Q: How does an antibody grip a site where acidic side chains, prolines and a methionine share one loop, beside strands bearing arginines? The target is a KOW domain-containing protein from Streptomyces.

Target sequence: MSKNPGAAEPDHVPHTQEIGELRAGQRVTVTGKDTRGYSVTRTGRILAAPRKVMAQDWGKRVKRWRLHVSDEPDAMPAHSNSVATPLNATAELLPDA

Starting Fv: VH: QVQLVQSGAEVKKPGSSVKVSCKASGGSISLSQISWVRQAPGQGLEWMGWIVAKPDLPNYAQKFQGRVIITADESSNTAYMELNSLKSEDTAVYYCAKDLIVKDPSGELRMTGAFDIWGQGTMVTVSS VL: DIVLTQTPLSLPVSLGDQASISCRSSQSLLYSNGNNFLHWYLQKPGQSPKLLIYKASNRFSGVPDRFSGSGSGTDFTLKISRVEAEDLGVYFCSQYRVGMPYTFGAGTKLELK

The two are predicted to dock like this:
Amino acid sequence: MSKNPGAAEPDHVPHTQEIGELRAGQRVTVTGKDTRGYSVTRTGRILAAPRKVMAQDWGKRVKRWRLHVSDEPDAMPAHSNSVATPLNATAELLPDA
Amino acid sequence: QVQLVQSGAEVKKPGSSVKVSCKASGGSISLSQISWVRQAPGQGLEWMGWIVAKPDLPNYAQKFQGRVIITADESSNTAYMELNSLKSEDTAVYYCAKDLIVKDPSGELRMTGAFDIWGQGTMVTVSS
Amino acid sequence: DIVLTQTPLSLPVSLGDQASISCRSSQSLLYSNGNNFLHWYLQKPGQSPKLLIYKASNRFSGVPDRFSGSGSGTDFTLKISRVEAEDLGVYFCSQYRVGMPYTFGAGTKLELK
């Protein structure tokens, strides 16, 4: 049964996952920085497993996750679909359809 | 015209590793998405993963996650596939192949998912 | 994974015959951009596969016009209008969509009667 949590429906809580656990093909919404350092939110499929990169942040070298996210079925990983996140960031999981 | 030339055949013992090279000529691997596909004797084709050489971004099929490492070296214009912990069922011809990339009307590069250029294949035999 | 089912698995012909090969997909390959990401290859004995048709119906450069691809969604067909000796071999369909694994049909062997 689904459970119907027939109980009063709580506010929707998005399903989230740590960036490092994401895999190619999962659909997500994720917020981070583009390659120019501007804030960006991207929605779509993960094009390849997230990778750790070293980035400059106020003169320090820090580790970030780098992802490439697109809903275009023929996208290649590129600057236009890149997002970098802190290592402890999460993404919202979306349904496939 | 791009051509892909692979390293020669190898005979390996179970439990060992193999690293197959795929050297491009007539064009840079930096502008390509290179896949690795294998074919066991008398069998069909099985995709293992791809790499975009710049920024060195691999993507692996689930079945091979943890056993395969795909890399690219721009200076030698060569992609590599390393398969670890070999078993007899890994006996196959291993191909590298390039995705046919087209430009859309806005000038963006798009995959087709079709492999327009294939290496000649590398036979890897795993036997005791 | 998307399963591609080819029929027939073996297709005996005489030279000059028309040949028709089917590829059925377990999921629709027609994506939001209007393209069907289904491709056809020929593999001759001892050779690497060669691309014939990409995105269901586009002949790759240098492929003779006796080859044509058609279909949409889940059902696709490769036709050869007049089989020549150089056309003998195994035909594979394949598919890919970003973020999903490439998969291939099991192949159809085109051979002389």

A: It has to accommodate charged and greasy surfaces side by side. All structures and outcomes here are model-based predictions, untested by experiment. H: and L: mark the antibody's heavy and light chains, each numbered sequentially; target residues have no prefix. Each mutant is built on the incumbent, the best design so far, and compared with it.

Q: H:R110 forms salt bridges with E72 and D74. Is H:R110N worth pursuing for binding?

A: No, it is predicted to bind worse. No reliable pose emerges, but a short, neutral asparagine presumably cannot replace arginine's pairing with those acids.

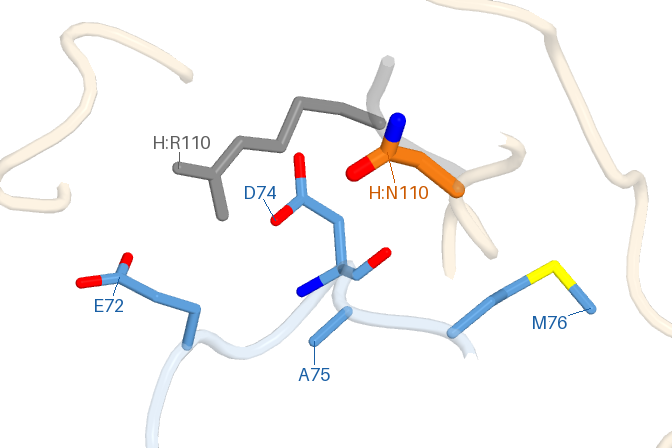
H:R110N beside E72 and D74, with the old side chain gray, the new one orange and target residues blue. Dashes in these pictures mark polar contacts in a single prediction; the description keeps to bonds found in a majority of the models.

Q: H:Q33 and H:P58 lack steady contacts, while L:N33 and L:V98 rest on P73, the valine also bonding backbone to backbone. Claim: H:Q33E+H:P58L+L:N33D+L:V98M and the incumbent bind about equally. True or false?

A: False; predicted binding is worse, and the pose is uncertain. Extra negative charge may suit an acidic loop poorly, but no mutation can be singled out.

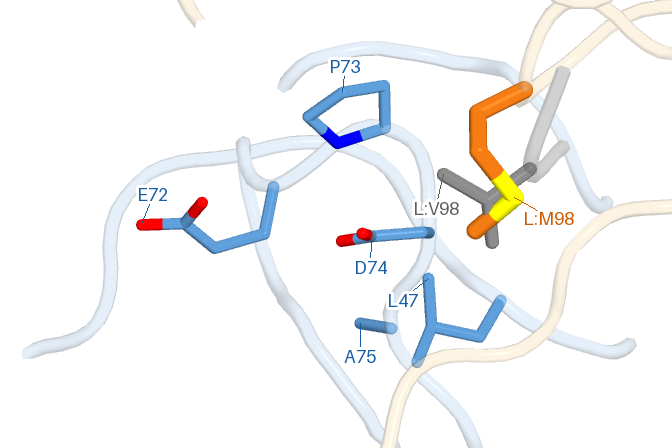
L:V98M near L47 and P73, laid onto the earlier design's pose.

Q: L:R97 sits near R45, another positive charge. Is L:R97Q likely to strengthen binding?

A: No, it is expected to weaken it. Removing a repulsion cannot explain that, and the mutant has no dependable pose. Perhaps the arginine's attraction to the acidic loop matters more.

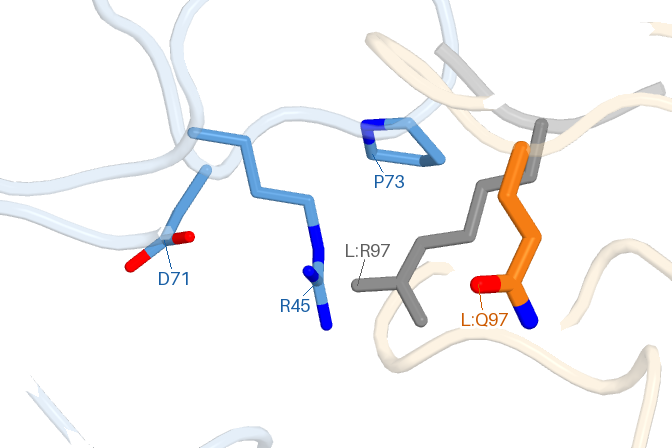
L:R97Q with R45, D71 and P73.

Q: H:V52 has no steady contact, H:L57 lies against A48 and R51, L:Y31 meets P73, and L:F37 meets P73 and D74. What does H:V52G+H:L57F+L:Y31D+L:F37Y do to binding?

A: It weakens predicted binding and leaves the placement unclear. Trading a ring on P73 for an acid may hurt, though the effects are inseparable.

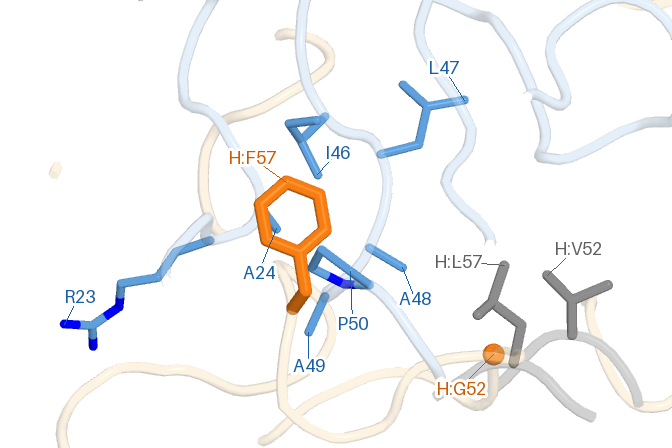
H:L57F and H:V52G near L47, A48 and A49, laid onto the earlier design's pose.

Q: H:W50 grazes L47 and A48. Does H:W50Y do anything to binding at all?

A: Not really, it is predicted to be neutral. Without a trustworthy pose, contacts offer no explanation. The starting design remains the incumbent.

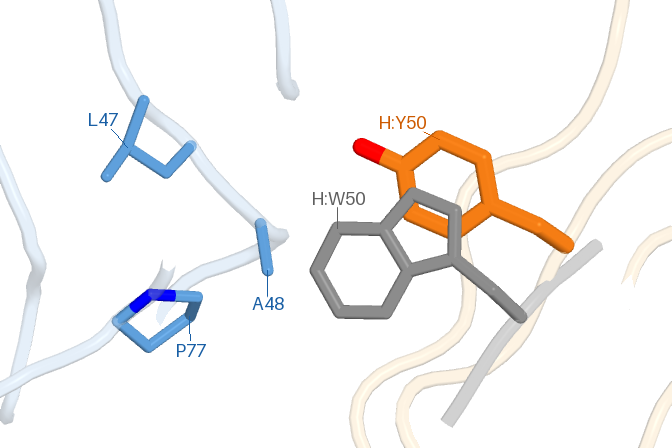
H:W50Y with L47, A48 and P77.

Q: H:P58, in CDR-H2, makes no consistent contact. Is H:P58I worth pursuing?

A: Yes, it is predicted to bind far better and becomes the incumbent. Isoleucine only brushes A48 and A49, but H:P55 now meets P77, the H:D56 backbone hydrogen-bonds to R51, and L:R97 bonds to the D71 backbone. The benefit seems indirect, perhaps from the loop settling differently.

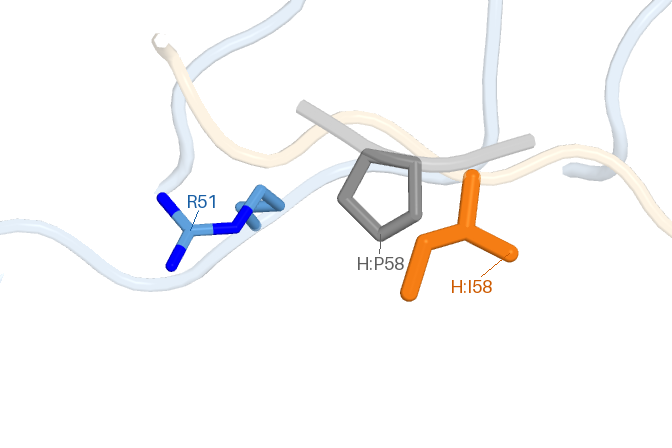
H:P58I with R51.

Q: H:I58 brushes those alanines, and L:N33 touches P73 and hydrogen-bonds to D74. L:G99 shares a backbone hydrogen bond with G25, which L:M100 leans on. Claim: H:I58T+L:N33K+L:G99H+L:M100Y binds about as well as the incumbent. True or false?

A: False; modelled binding is far worse. H:T58 gains a backbone bond with A49 and L:H99 bonds to R45, but the G25 contacts vanish, and L:K33 and L:Y100 find no steady partner. H:P55, H:D56 and H:N59 also lose contacts with P77, R51 and A48, respectively. The new bonds apparently cannot repay such scattered losses.

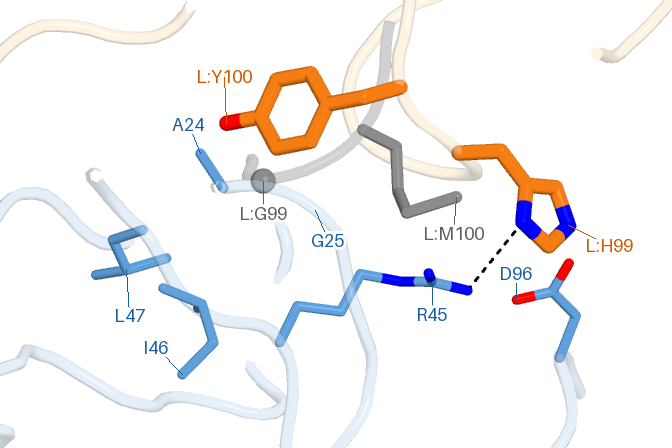
L:G99H and L:M100Y near G25 and R45, with the old binder laid onto the new pose.

Q: H:L57 nestles against A48, R51, H68 and P77, with H:I58 skimming A48 and A49. H:L109 grazes D74 and M76, and L:V98 contacts L47 and P73. Is H:L57P+H:I58L+H:L109M+L:V98L likely to strengthen binding?

A: No, the prediction is far weaker binding, with no reliable pose. Replacing the well-packed H:L57 with proline is a plausible cause, but it is not isolated.

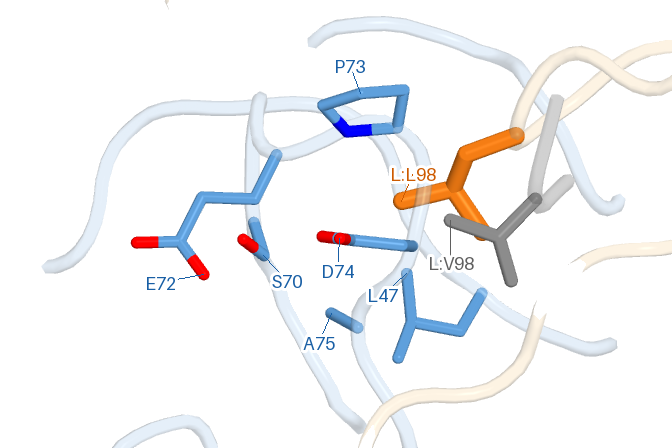
L:V98L near L47 and P73, laid onto the earlier design's pose.

Q: Given that light touch on D74 and M76, what does H:L109F do?

A: Nothing notable; predicted binding holds steady. The ring merely skims M76, probably burying little surface. Leucine stays.

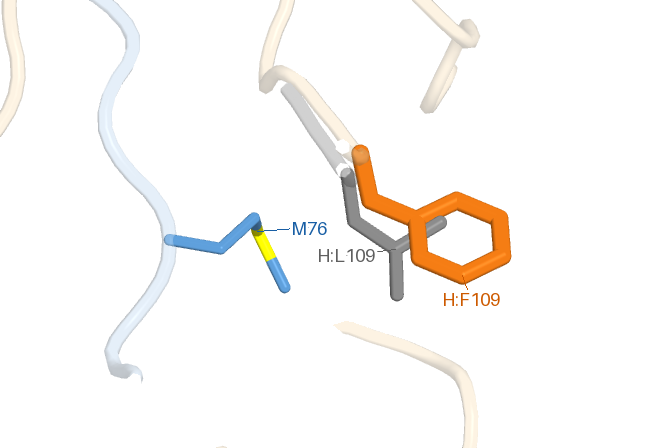
H:L109F with M76.

Q: H:M111 lies against D74 and M76 and shares a backbone hydrogen bond with D74. Does H:M111L do anything at all?

A: Not really, it is computed as neutral and is not adopted. Leucine keeps the same contacts, suggesting that either hydrophobic side chain serves.

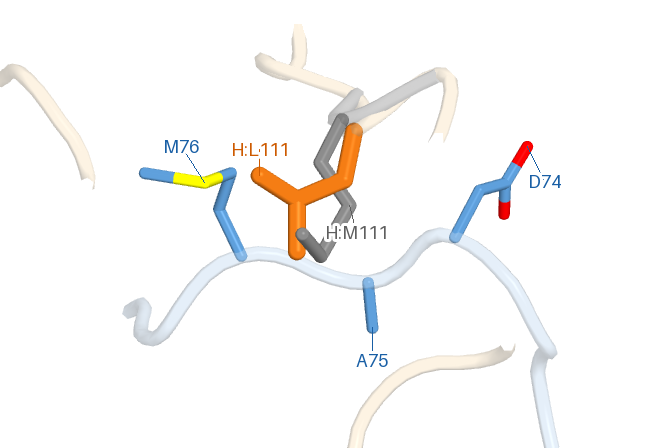
H:M111L with D74, A75 and M76.

Q: L:V98, in CDR-L3, sits against L47 and P73, its backbone bonded to that of P73. Is L:V98S worth pursuing?

A: Yes, it is predicted to bind better and takes over as incumbent. Serine keeps the backbone bond and adds a hydrogen bond to the A75 backbone. A small hydroxyl reaching the main chain seems to outweigh the lost packing, which includes H:P55 on P77 and H:N59 on A48.

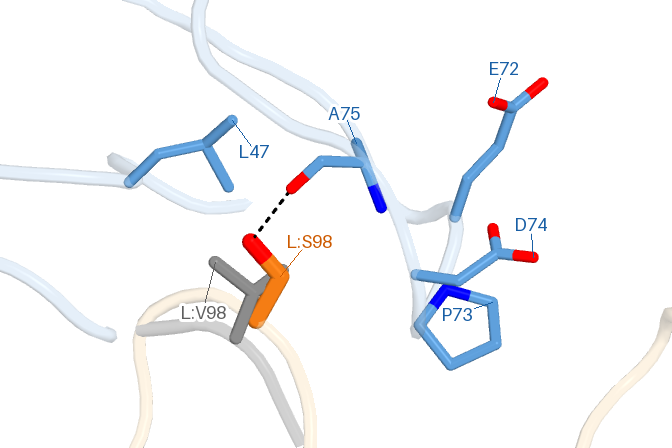
L:V98S with L47, P73 and A75.

Q: L:F37 presses against P73 and D74. Claim: L:F37Y and the incumbent bind about equally. True or false?

A: True, as modelled, so the incumbent stands. Tyrosine adds a hydrogen bond to D74, and L:S98 adds one to the P73 backbone, while L:N33 leaves P73. The new bonds may only offset that loss and the cost of shedding water.

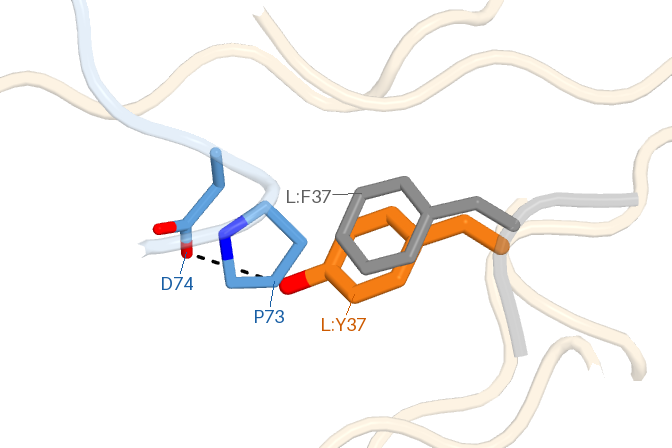
L:F37Y with P73 and D74.

Q: H:P55 now only just reaches R51. Is H:P55L likely to strengthen binding?

A: No, it is expected to be neutral and is set aside. Leucine covers P77 and its backbone bonds to R51, but H:L57 loses its packing against R51, as does H:M111 against D74. It looks like an even trade.

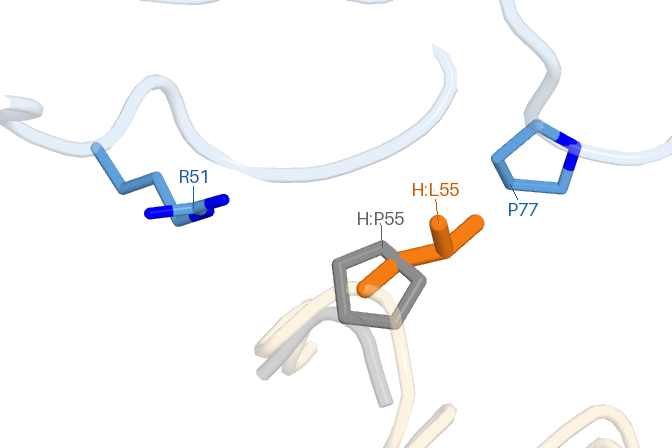
H:P55L with R51 and P77.

Q: H:L31, in CDR-H1, has no steady partner on the target. What does H:L31T do?

A: Nothing notable; computed binding holds steady, presumably because threonine does not engage the target either.

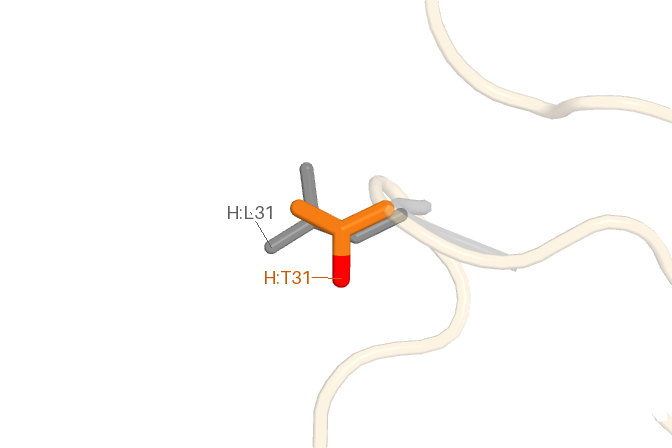
H:L31T, with no target residue close enough to draw.

Q: H:D99, in CDR-H3, also lacks a regular contact. Does H:D99N do anything to binding?

A: Not really, the prediction is neutral. Asparagine gains no contact, and H:W50 slips off A48. The charge here is probably too remote to matter.

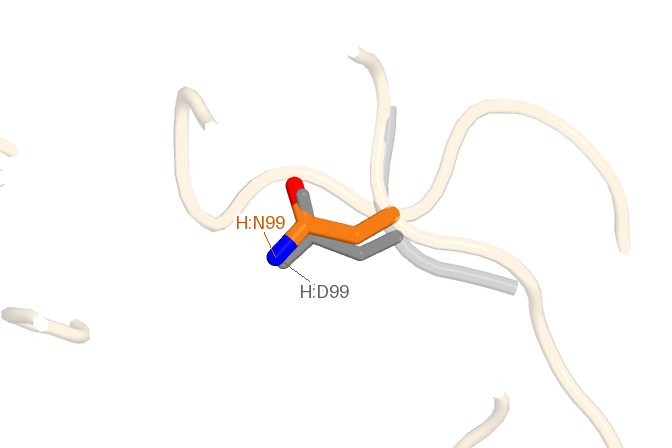
H:D99N, with no target residue within drawing range.

Q: H:L109 lightly touches M76 in the incumbent. Is H:L109W worth pursuing?

A: Not for binding, which is predicted to be unchanged. Like phenylalanine, tryptophan only grazes M76, suggesting a rim position where bulk adds little.

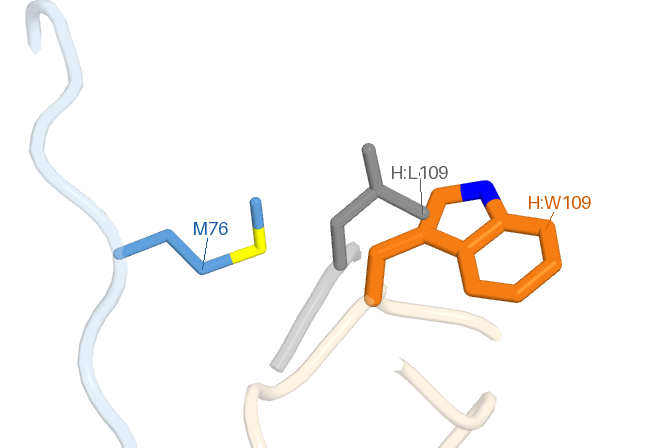
H:L109W with M76.

Q: H:P55 skims R51, H:I58 brushes A48 and A49, H:M111 holds D74 and M76, and L:F37 meets P73 and D74. Claim: H:P55L+H:I58P+H:M111L+L:F37Y and the incumbent bind about equally. True or false?

A: False; the mutant is predicted to bind better and becomes the incumbent. H:L55 covers P77, the restored H:P58 meets R51, H:L111 adds A75 to methionine's contacts, and L:Y37 stays against P73 and D74. H:V52 reaches M76 and P77, and H:N59 replaces H:W50 on A48.

Three of these mutations look neutral alone, and the other reverses an earlier large gain. The best residue at H:58 therefore seems to depend on its neighbours, and no single mutation earns the credit.

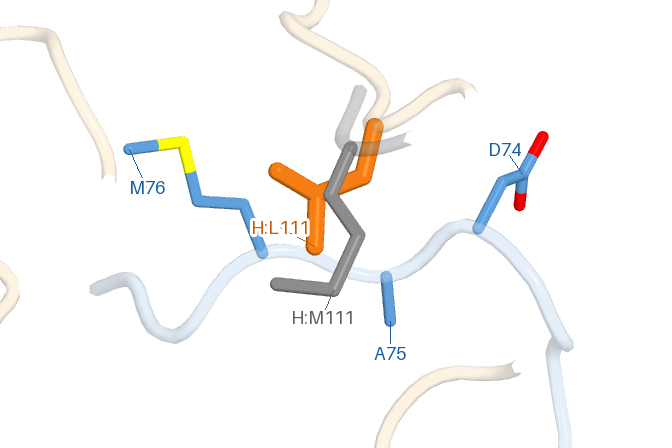
H:M111L with D74, A75 and M76.

Q: Which design is best overall?

A: The one carrying H:P55L+H:M111L+L:F37Y+L:V98S. It is predicted to bind far better than the start, with a confidently modelled interface.

Its sequence: VH: QVQLVQSGAEVKKPGSSVKVSCKASGGSISLSQISWVRQAPGQGLEWMGWIVAKLDLPNYAQKFQGRVIITADESSNTAYMELNSLKSEDTAVYYCAKDLIVKDPSGELRLTGAFDIWGQGTMVTVSS VL: DIVLTQTPLSLPVSLGDQASISCRSSQSLLYSNGNNYLHWYLQKPGQSPKLLIYKASNRFSGVPDRFSGSGSGTDFTLKISRVEAEDLGVYFCSQYRSGMPYTFGAGTKLELK

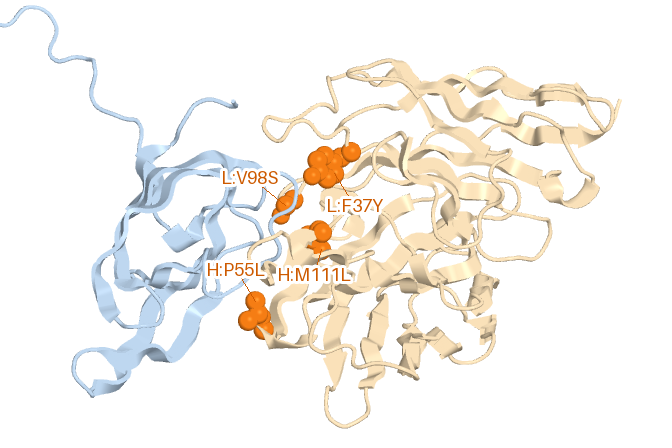
The whole final complex, target pale blue and binder pale orange, with side chains that differ from the start as orange spheres.

Q: What does this target want from a binder?

A: The predictions favor a close hold on the loop from D71 to P77. That means arginine at H:110 for E72 and D74, aromatic rings at L:31 and L:37 against P73, and leucine or methionine at H:111 against M76. The loop's backbone offers hydrogen bonds too, taken up by the H:111 backbone, L:R97 and a small serine at L:98. Alongside, hydrophobic residues at H:52, H:55 and H:57 cover P77, H:D56 pairs with R51, and L:G99 and L:M100 hold G25.

They disfavor swapping H:R110 or L:R97 for a neutral amide. Less certainly, since these mutations come in groups, they warn against acids near P73, bulk at L:99 and proline at H:57. Larger rings at H:109 bring no expected gain, and CDR-H2 mutations are best judged in combination.